Q: The target is a cold-shock protein from Rubrobacteraceae, and the binder is a 64-residue minibinder.

Target: MADEPAAAEPEAGPEPGRERGRVKWFDAEKGYGFLVRPTGEDLFVHHSEVEGEASDLGPGGEVEYVVGRNDRGPNARSVRLMQ

Starting binder: SFLSEEQEEVIQEAAYLKNRFFRENEDEELRKELEEMFMEIEEEPYLEIMERKLEEIKKKFGLN

The two are predicted to dock like this:
């Protein structure tokens, strides 16, 4: 019986409530940057919302995050760099 | 960080308005102009002037 079929698992989508996108750019000296959403739109990210080292957010890096909002519009929250 | 929270919020709103305009308008020259005005906000050191430039964007591109 194939109780351990691990080698060919399909790639799962993002976890529930999370979105997957890519880093457009991040400026560690200014403390903010932008991600590119699956829609192609830019999404603001503040360094305080980055899990781990914010300086690791390089252009093209795949990220997972939650889309939040404030009075000024949407922003990225709980941003994780994917491997 | 060298920006105040209020300055960052102006940049966030400017980016949101840019996305909204690009979603609805494919005019390359207007998109380029909006992008240039957005960059002027990012380079502006004074919050009061950043806010005035944001209002200019809203009026010029009908984004109120």
């Amino acid at each position: 019986m194939a109780d351990e079929p691990a080698a060919a698992e399909p790639e799962a989508g993002p976890e529930p409530g999370r979105e997957r996108g890519r880093v457009k750019w991040f400026d560690a000296e200014k403390g903010y940057g932008f991600l590119v959403r699956p829609t192609g739109e830019d999404l603001f990210v503040h360094h305080s919302e980055v899990e781990g080292e914010a300086s690791d957010l390089g252009p093209g890096g795949e990220v997972e995050y939650v889309v939040g909002r404030n009075d000024r519009g949407p922003n990225a929250r709980s941003v994780r760099l994917m491997q | 960080s060298f920006l105040s929270e209020e300055q960052e919020e102006v940049i966030q709103e400017a980016a949101y308005l840019k996305n909204r305009f690009f979603r609805e308008n494919e005019d390359e020259e207007l998109r380029k102009e909006l992008e240039e005005m957005f960059m002027e906000i990012e380079e502006e050191p004074y919050l009061e002037i950043m806010e005035r430039k944001l209002e200019e964007i809203k009026k010029k591109f009908g984004l109120n």

Where do they meet?

A: The site spans target strands carrying Tyr32, Phe34, Phe44 and His46, along with acidic Glu41 and Asp42 and a loop bearing Arg72. The binder lays its first helix across it. All structures and binding outcomes here are computed predictions, not experimental measurements.

Q: Suppose I want to order the variant with E8Y and K53R. Does it bind better or worse than the start?

A: Binder Glu8, in the first helix, touches target Phe44 and His46 and hydrogen-bonds to the latter. Lys53, in the binder's third helix, has no lasting contact. Predicted binding is far better, so this becomes the working design.

Tyr8 keeps the packing, adds target Gly31 and Tyr32, and hydrogen-bonds to the target's Lys30 backbone instead. Binder Glu9 gains a salt bridge to target Arg72, while binder Glu42 loses a hydrogen bond to Tyr32. Since Arg53 finds no steady partner, the added aromatic packing is the likelier cause, though neither replacement is isolated.

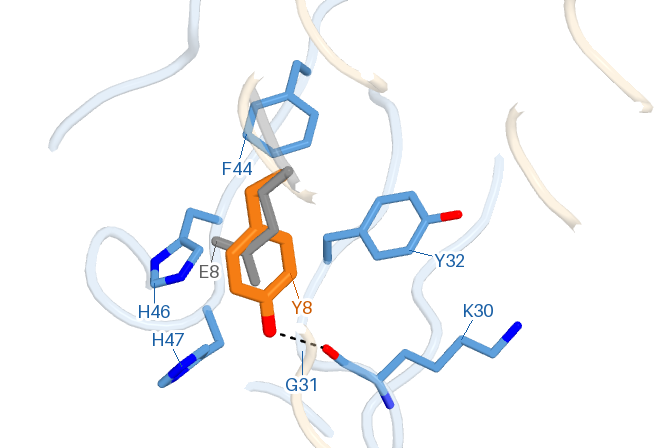
E8Y beside target Tyr32, Phe44 and His46, with the old side chain gray, the new one orange and target residues blue. Here and below, any dashes link polar atoms that lie close in one sampled model; the text goes by what most predictions agree on, which may be fewer bonds.

Q: What is the net effect of E13Q with E42D?

A: Binder Glu13, in the first helix, forms a salt bridge with target Arg72, and Glu42, in the second, rests on target Trp25. A large net loss in binding is predicted. Gln13 only grazes Arg72, and Asp42 has no stable contact. Lost charge, shorter reach or both could be responsible.

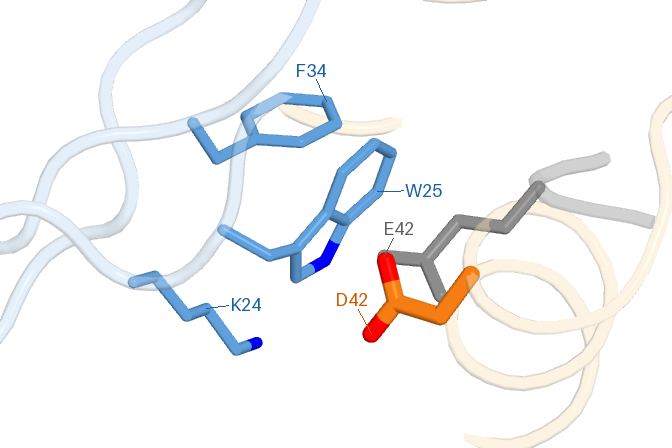
E42D near target Lys24, Trp25 and Phe34, with the old binder laid onto the new pose.

Q: Does Q12F retain, exceed or fall short of the working design's binding?

A: Gln12, in the binder's first helix, lies against target Phe44 and Arg72, and hydrogen-bonds to target Asn70 and the backbone of Gly73 and Pro74. The variant is predicted to fall far short. Phe12 keeps the packing, but its ring cannot make those hydrogen bonds, which probably secure the target's loop.

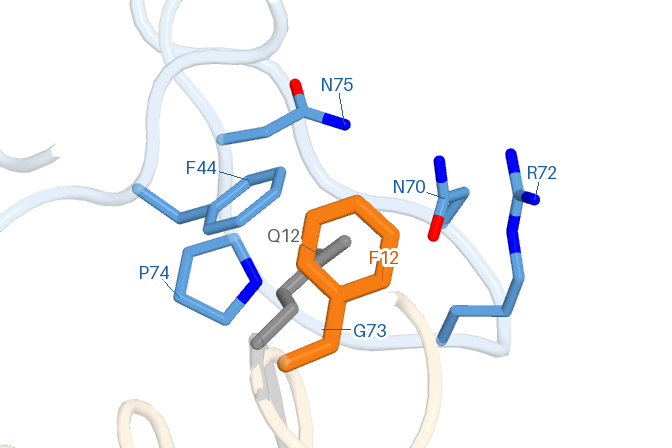
Q12F among target Phe44, Asn70, Arg72, Gly73 and Pro74.

Q: How does F2N rate: helpful, harmful or neutral?

A: Phe2, in the binder's opening loop, nestles among target Glu29, Lys30, Gly31 and His47, with a backbone hydrogen bond to Glu29. The replacement is very harmful to predicted binding. Asn2 merely brushes Glu29 and Lys30, and binder Ser1 loses its own backbone bond to Glu29. The ring seems to anchor this end of the chain.

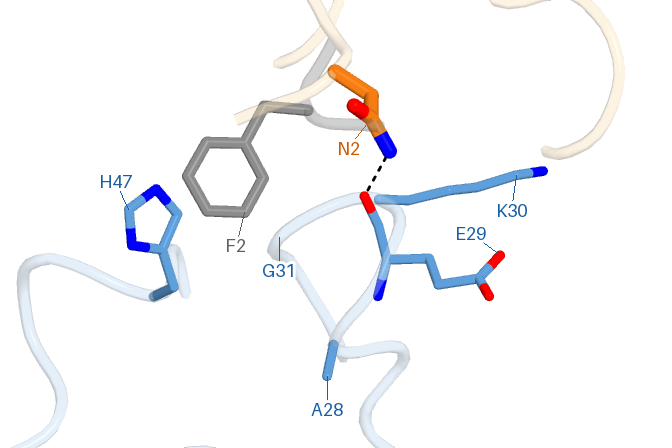
F2N beside target Glu29, Lys30, Gly31 and His47.

Q: How would binding shift with F2E?

A: This replaces the same ring between the target's Glu29 loop and His47. Binding is expected to weaken sharply. Glu2 keeps the backbone bond to Glu29 and both touches and hydrogen-bonds to His47, but no longer packs against the loop. Both variants suggest that polar groups cannot stand in for the ring's broad surface.

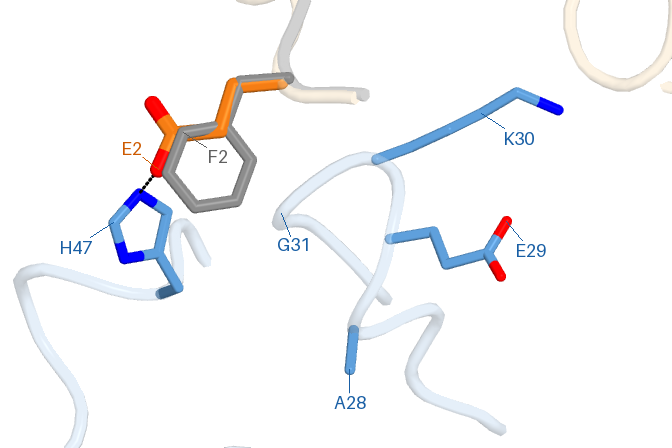
F2E beside target Glu29, Lys30, Gly31 and His47.

Q: If I order E42T, should I expect better or worse binding?

A: Binder Glu42 leans on target Trp25. Predicted binding is worse. Thr42 makes a backbone hydrogen bond to target Tyr32 but leaves Trp25, perhaps because it is too short. Its branched shape also tends to suit helices poorly.

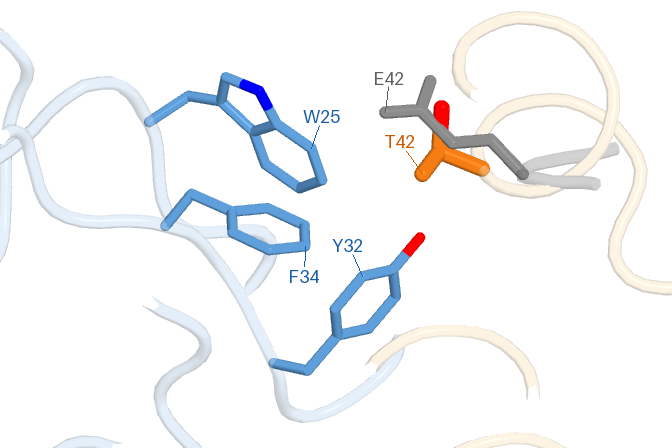
E42T near target Trp25, Tyr32 and Phe34.

Q: What does Y16M do on balance?

A: Tyr16, in the binder's first helix, covers target Gly73 and Pro74. No net effect is predicted, so tyrosine stays. Met16 covers the same pair, suggesting that this contact needs no aromatic ring.

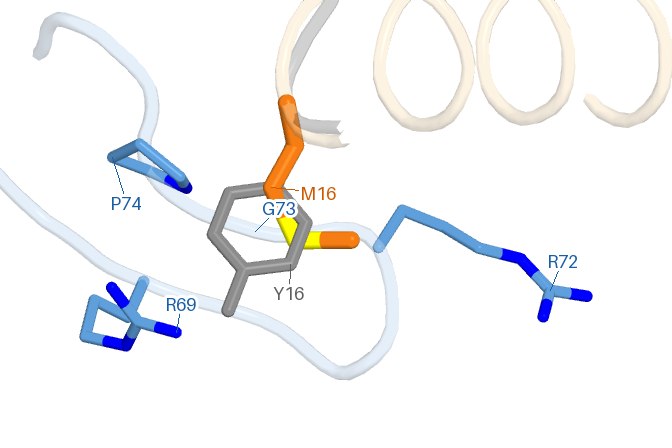
Y16M beside target Arg72, Gly73 and Pro74.

Q: Does E13R match, beat or trail the working design?

A: Binder Glu13 pairs with the positive charge of target Arg72. The variant trails in predicted binding. Arg13 hardly meets Arg72, plausibly because attraction has turned into repulsion.

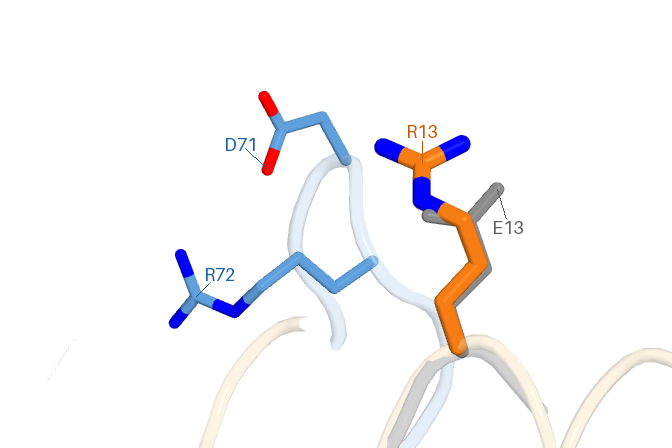
E13R near target Asp71 and Arg72.

Q: Does E9D help, hurt or make no difference?

A: Glu9, in the binder's first helix, also packs against target Arg72 and forms a salt bridge with it. The prediction is about neutral, and glutamate stays. Asp9 still touches Arg72 without the bridge, and binder Tyr8 loses contact with target Gly31. A nearby negative charge may be enough.

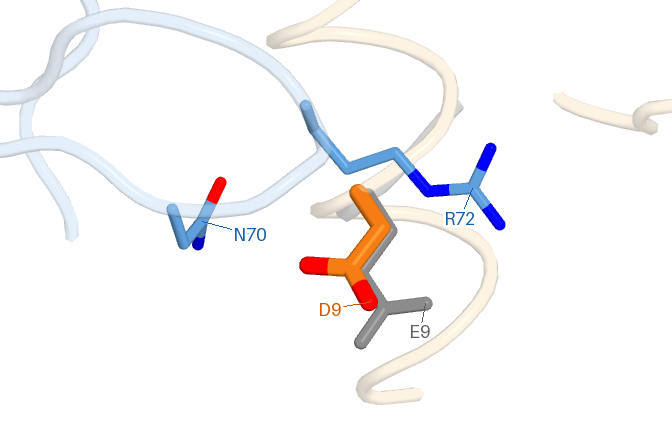
E9D near target Asn70 and Arg72.

Q: What shift would R23Y bring?

A: Arg23, late in the binder's first helix, lies against target Glu41 in a salt bridge. Binding is predicted to weaken. Tyr23 holds no steady contact, so losing the charge pair is the likely cost.

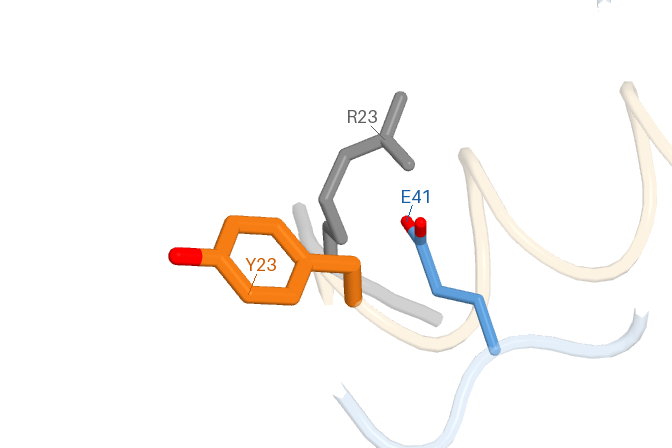
R23Y near target Glu41.

Q: Would an E26P variant be a better or worse binder to order?

A: Binder Glu26 sits in a loop, with no lasting target contact. Predicted binding is better, and Pro26 joins the working design. It makes no stable contact either, and binder Arg23 stops packing against target Glu41, so the contacts don't explain the gain. Proline might stiffen the loop.

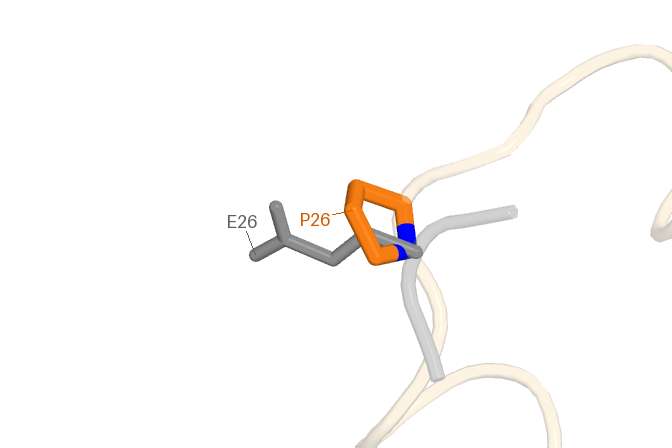
E26P, with no target residue close enough to draw.

Q: What is the net result of E9N?

A: Binder Glu9 still has its salt bridge to target Arg72. The computed result is a large loss in binding. Asn9 touches Arg72 without a bridge, while binder Glu13 loses its packing against Arg72 and binder Phe2 against target Lys30. Similarly sized aspartate is tolerated here, which points to charge as the important feature.

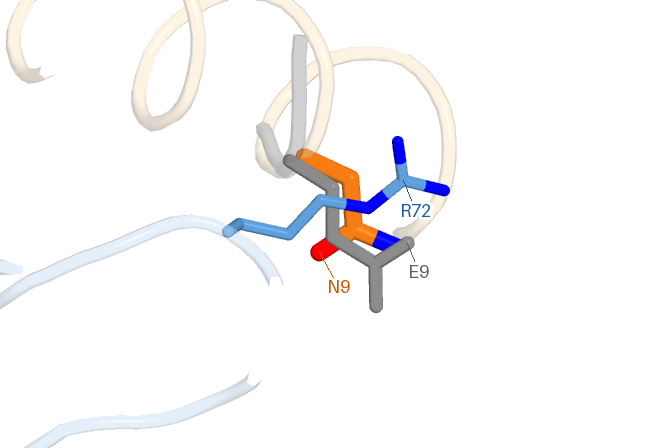
E9N beside target Arg72.

Q: Does I11T retain the working design's binding, exceed it or fall short?

A: Ile11, in the binder's first helix, sits on target Tyr32, Phe34 and Phe44. Predicted binding falls far short. Thr11 touches the same rings, so its partners alone don't explain the drop. A smaller, more polar side chain probably fits this hydrophobic patch less well.

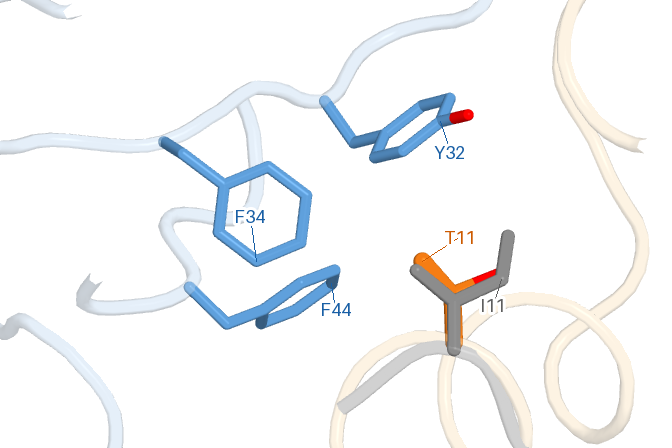
I11T against target Tyr32, Phe34 and Phe44.

Q: How would you rate E13K with A15K?

A: In the binder's first helix, Glu13 pairs with target Arg72 and Ala15 touches target Phe34. Together the replacements hurt predicted binding badly. Lys13 loses Arg72. Lys15 leaves Phe34 for a salt bridge with target Asp42, but binder Lys18 loses its own bridge to that residue. Repulsion at position 13, crowding at 15 or both may be to blame.

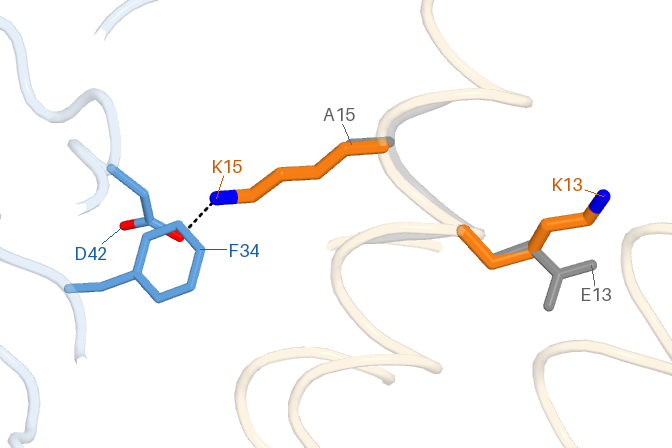
A15K and E13K with target Phe34 and Asp42, the old binder laid onto the new pose.

Q: How would binding move if the binder took on E42L?

A: In the present working design, Glu42 only skims target Trp25, Lys30, Tyr32 and Phe34. Binding is predicted to strengthen, and the replacement is kept. Leu42 settles against Trp25 and Tyr32, and binder Arg23 packs against target Glu41 again. Leucine probably offers these rings a hydrophobic surface, with reach that aspartate and threonine lack.

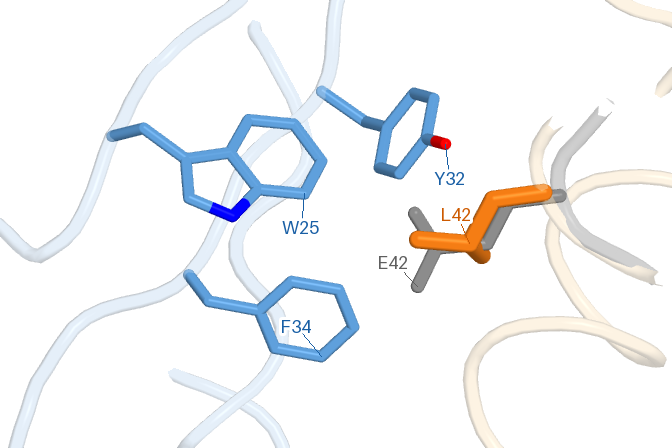
E42L near target Trp25, Tyr32 and Phe34.

Q: And if I order Y16N, is binding better or worse?

A: Binder Tyr16 still lies over target Gly73 and Pro74. Predicted binding is about the same, so the working design stands. Asn16 keeps both contacts and adds hydrogen bonds to the target backbone at Arg72 and Pro74. These may only repay the cost of taking its amide out of water.

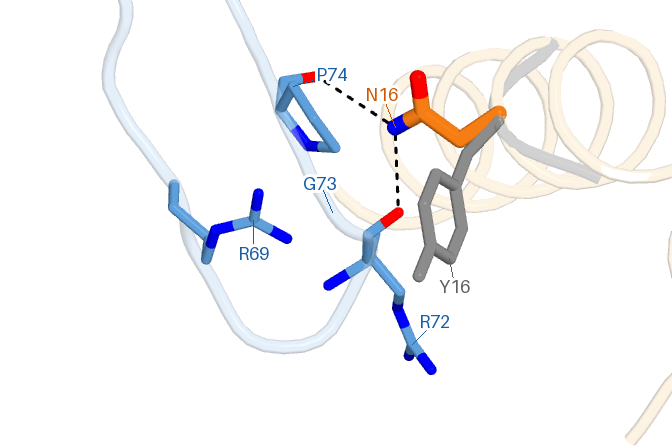
Y16N beside target Arg72, Gly73 and Pro74.

Q: Which design comes out best overall?

A: The one carrying E8Y, E26P, E42L and K53R, which is predicted to bind far better than the start and has a confidently modelled interface.

Final binder: SFLSEEQYEVIQEAAYLKNRFFRENPDEELRKELEEMFMEILEEPYLEIMERRLEEIKKKFGLN

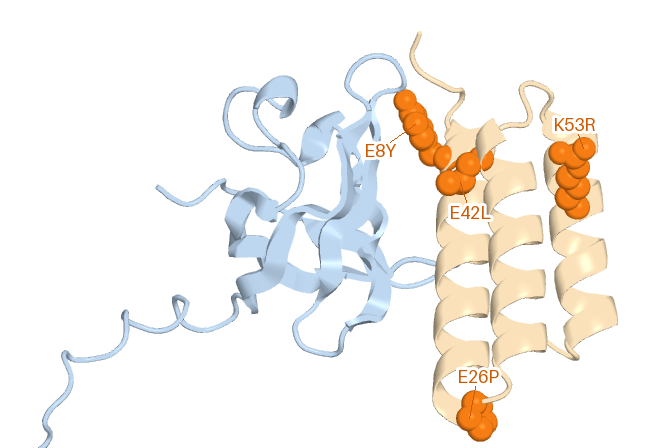
The final complex, with the target pale blue, the binder pale orange and side chains that differ from the start as orange spheres.

Q: What does this target want from a binder?

A: The predictions favor hydrophobic cover for the target's aromatic face, from binder Ile11, Leu42 and probably Tyr8, with Phe2 anchoring the neighboring target loop. Binder Ala15 and Phe38 also touch that face, though neither is varied alone.

Around it, they favor matched polar groups on the binder: Gln12 to hydrogen-bond with the target's Arg72 loop, negative charges at positions 9 and 13 beside that arginine, and Arg23 opposite target Glu41. Binder position 16 accepts tyrosine, methionine or asparagine, and proline is favored at 26 despite making no steady contact.

They argue against polar replacements at binder positions 2 and 11, a nonpolar ring at 12, short polar side chains at 42, and removing or reversing the charges that face target Arg72 and Glu41.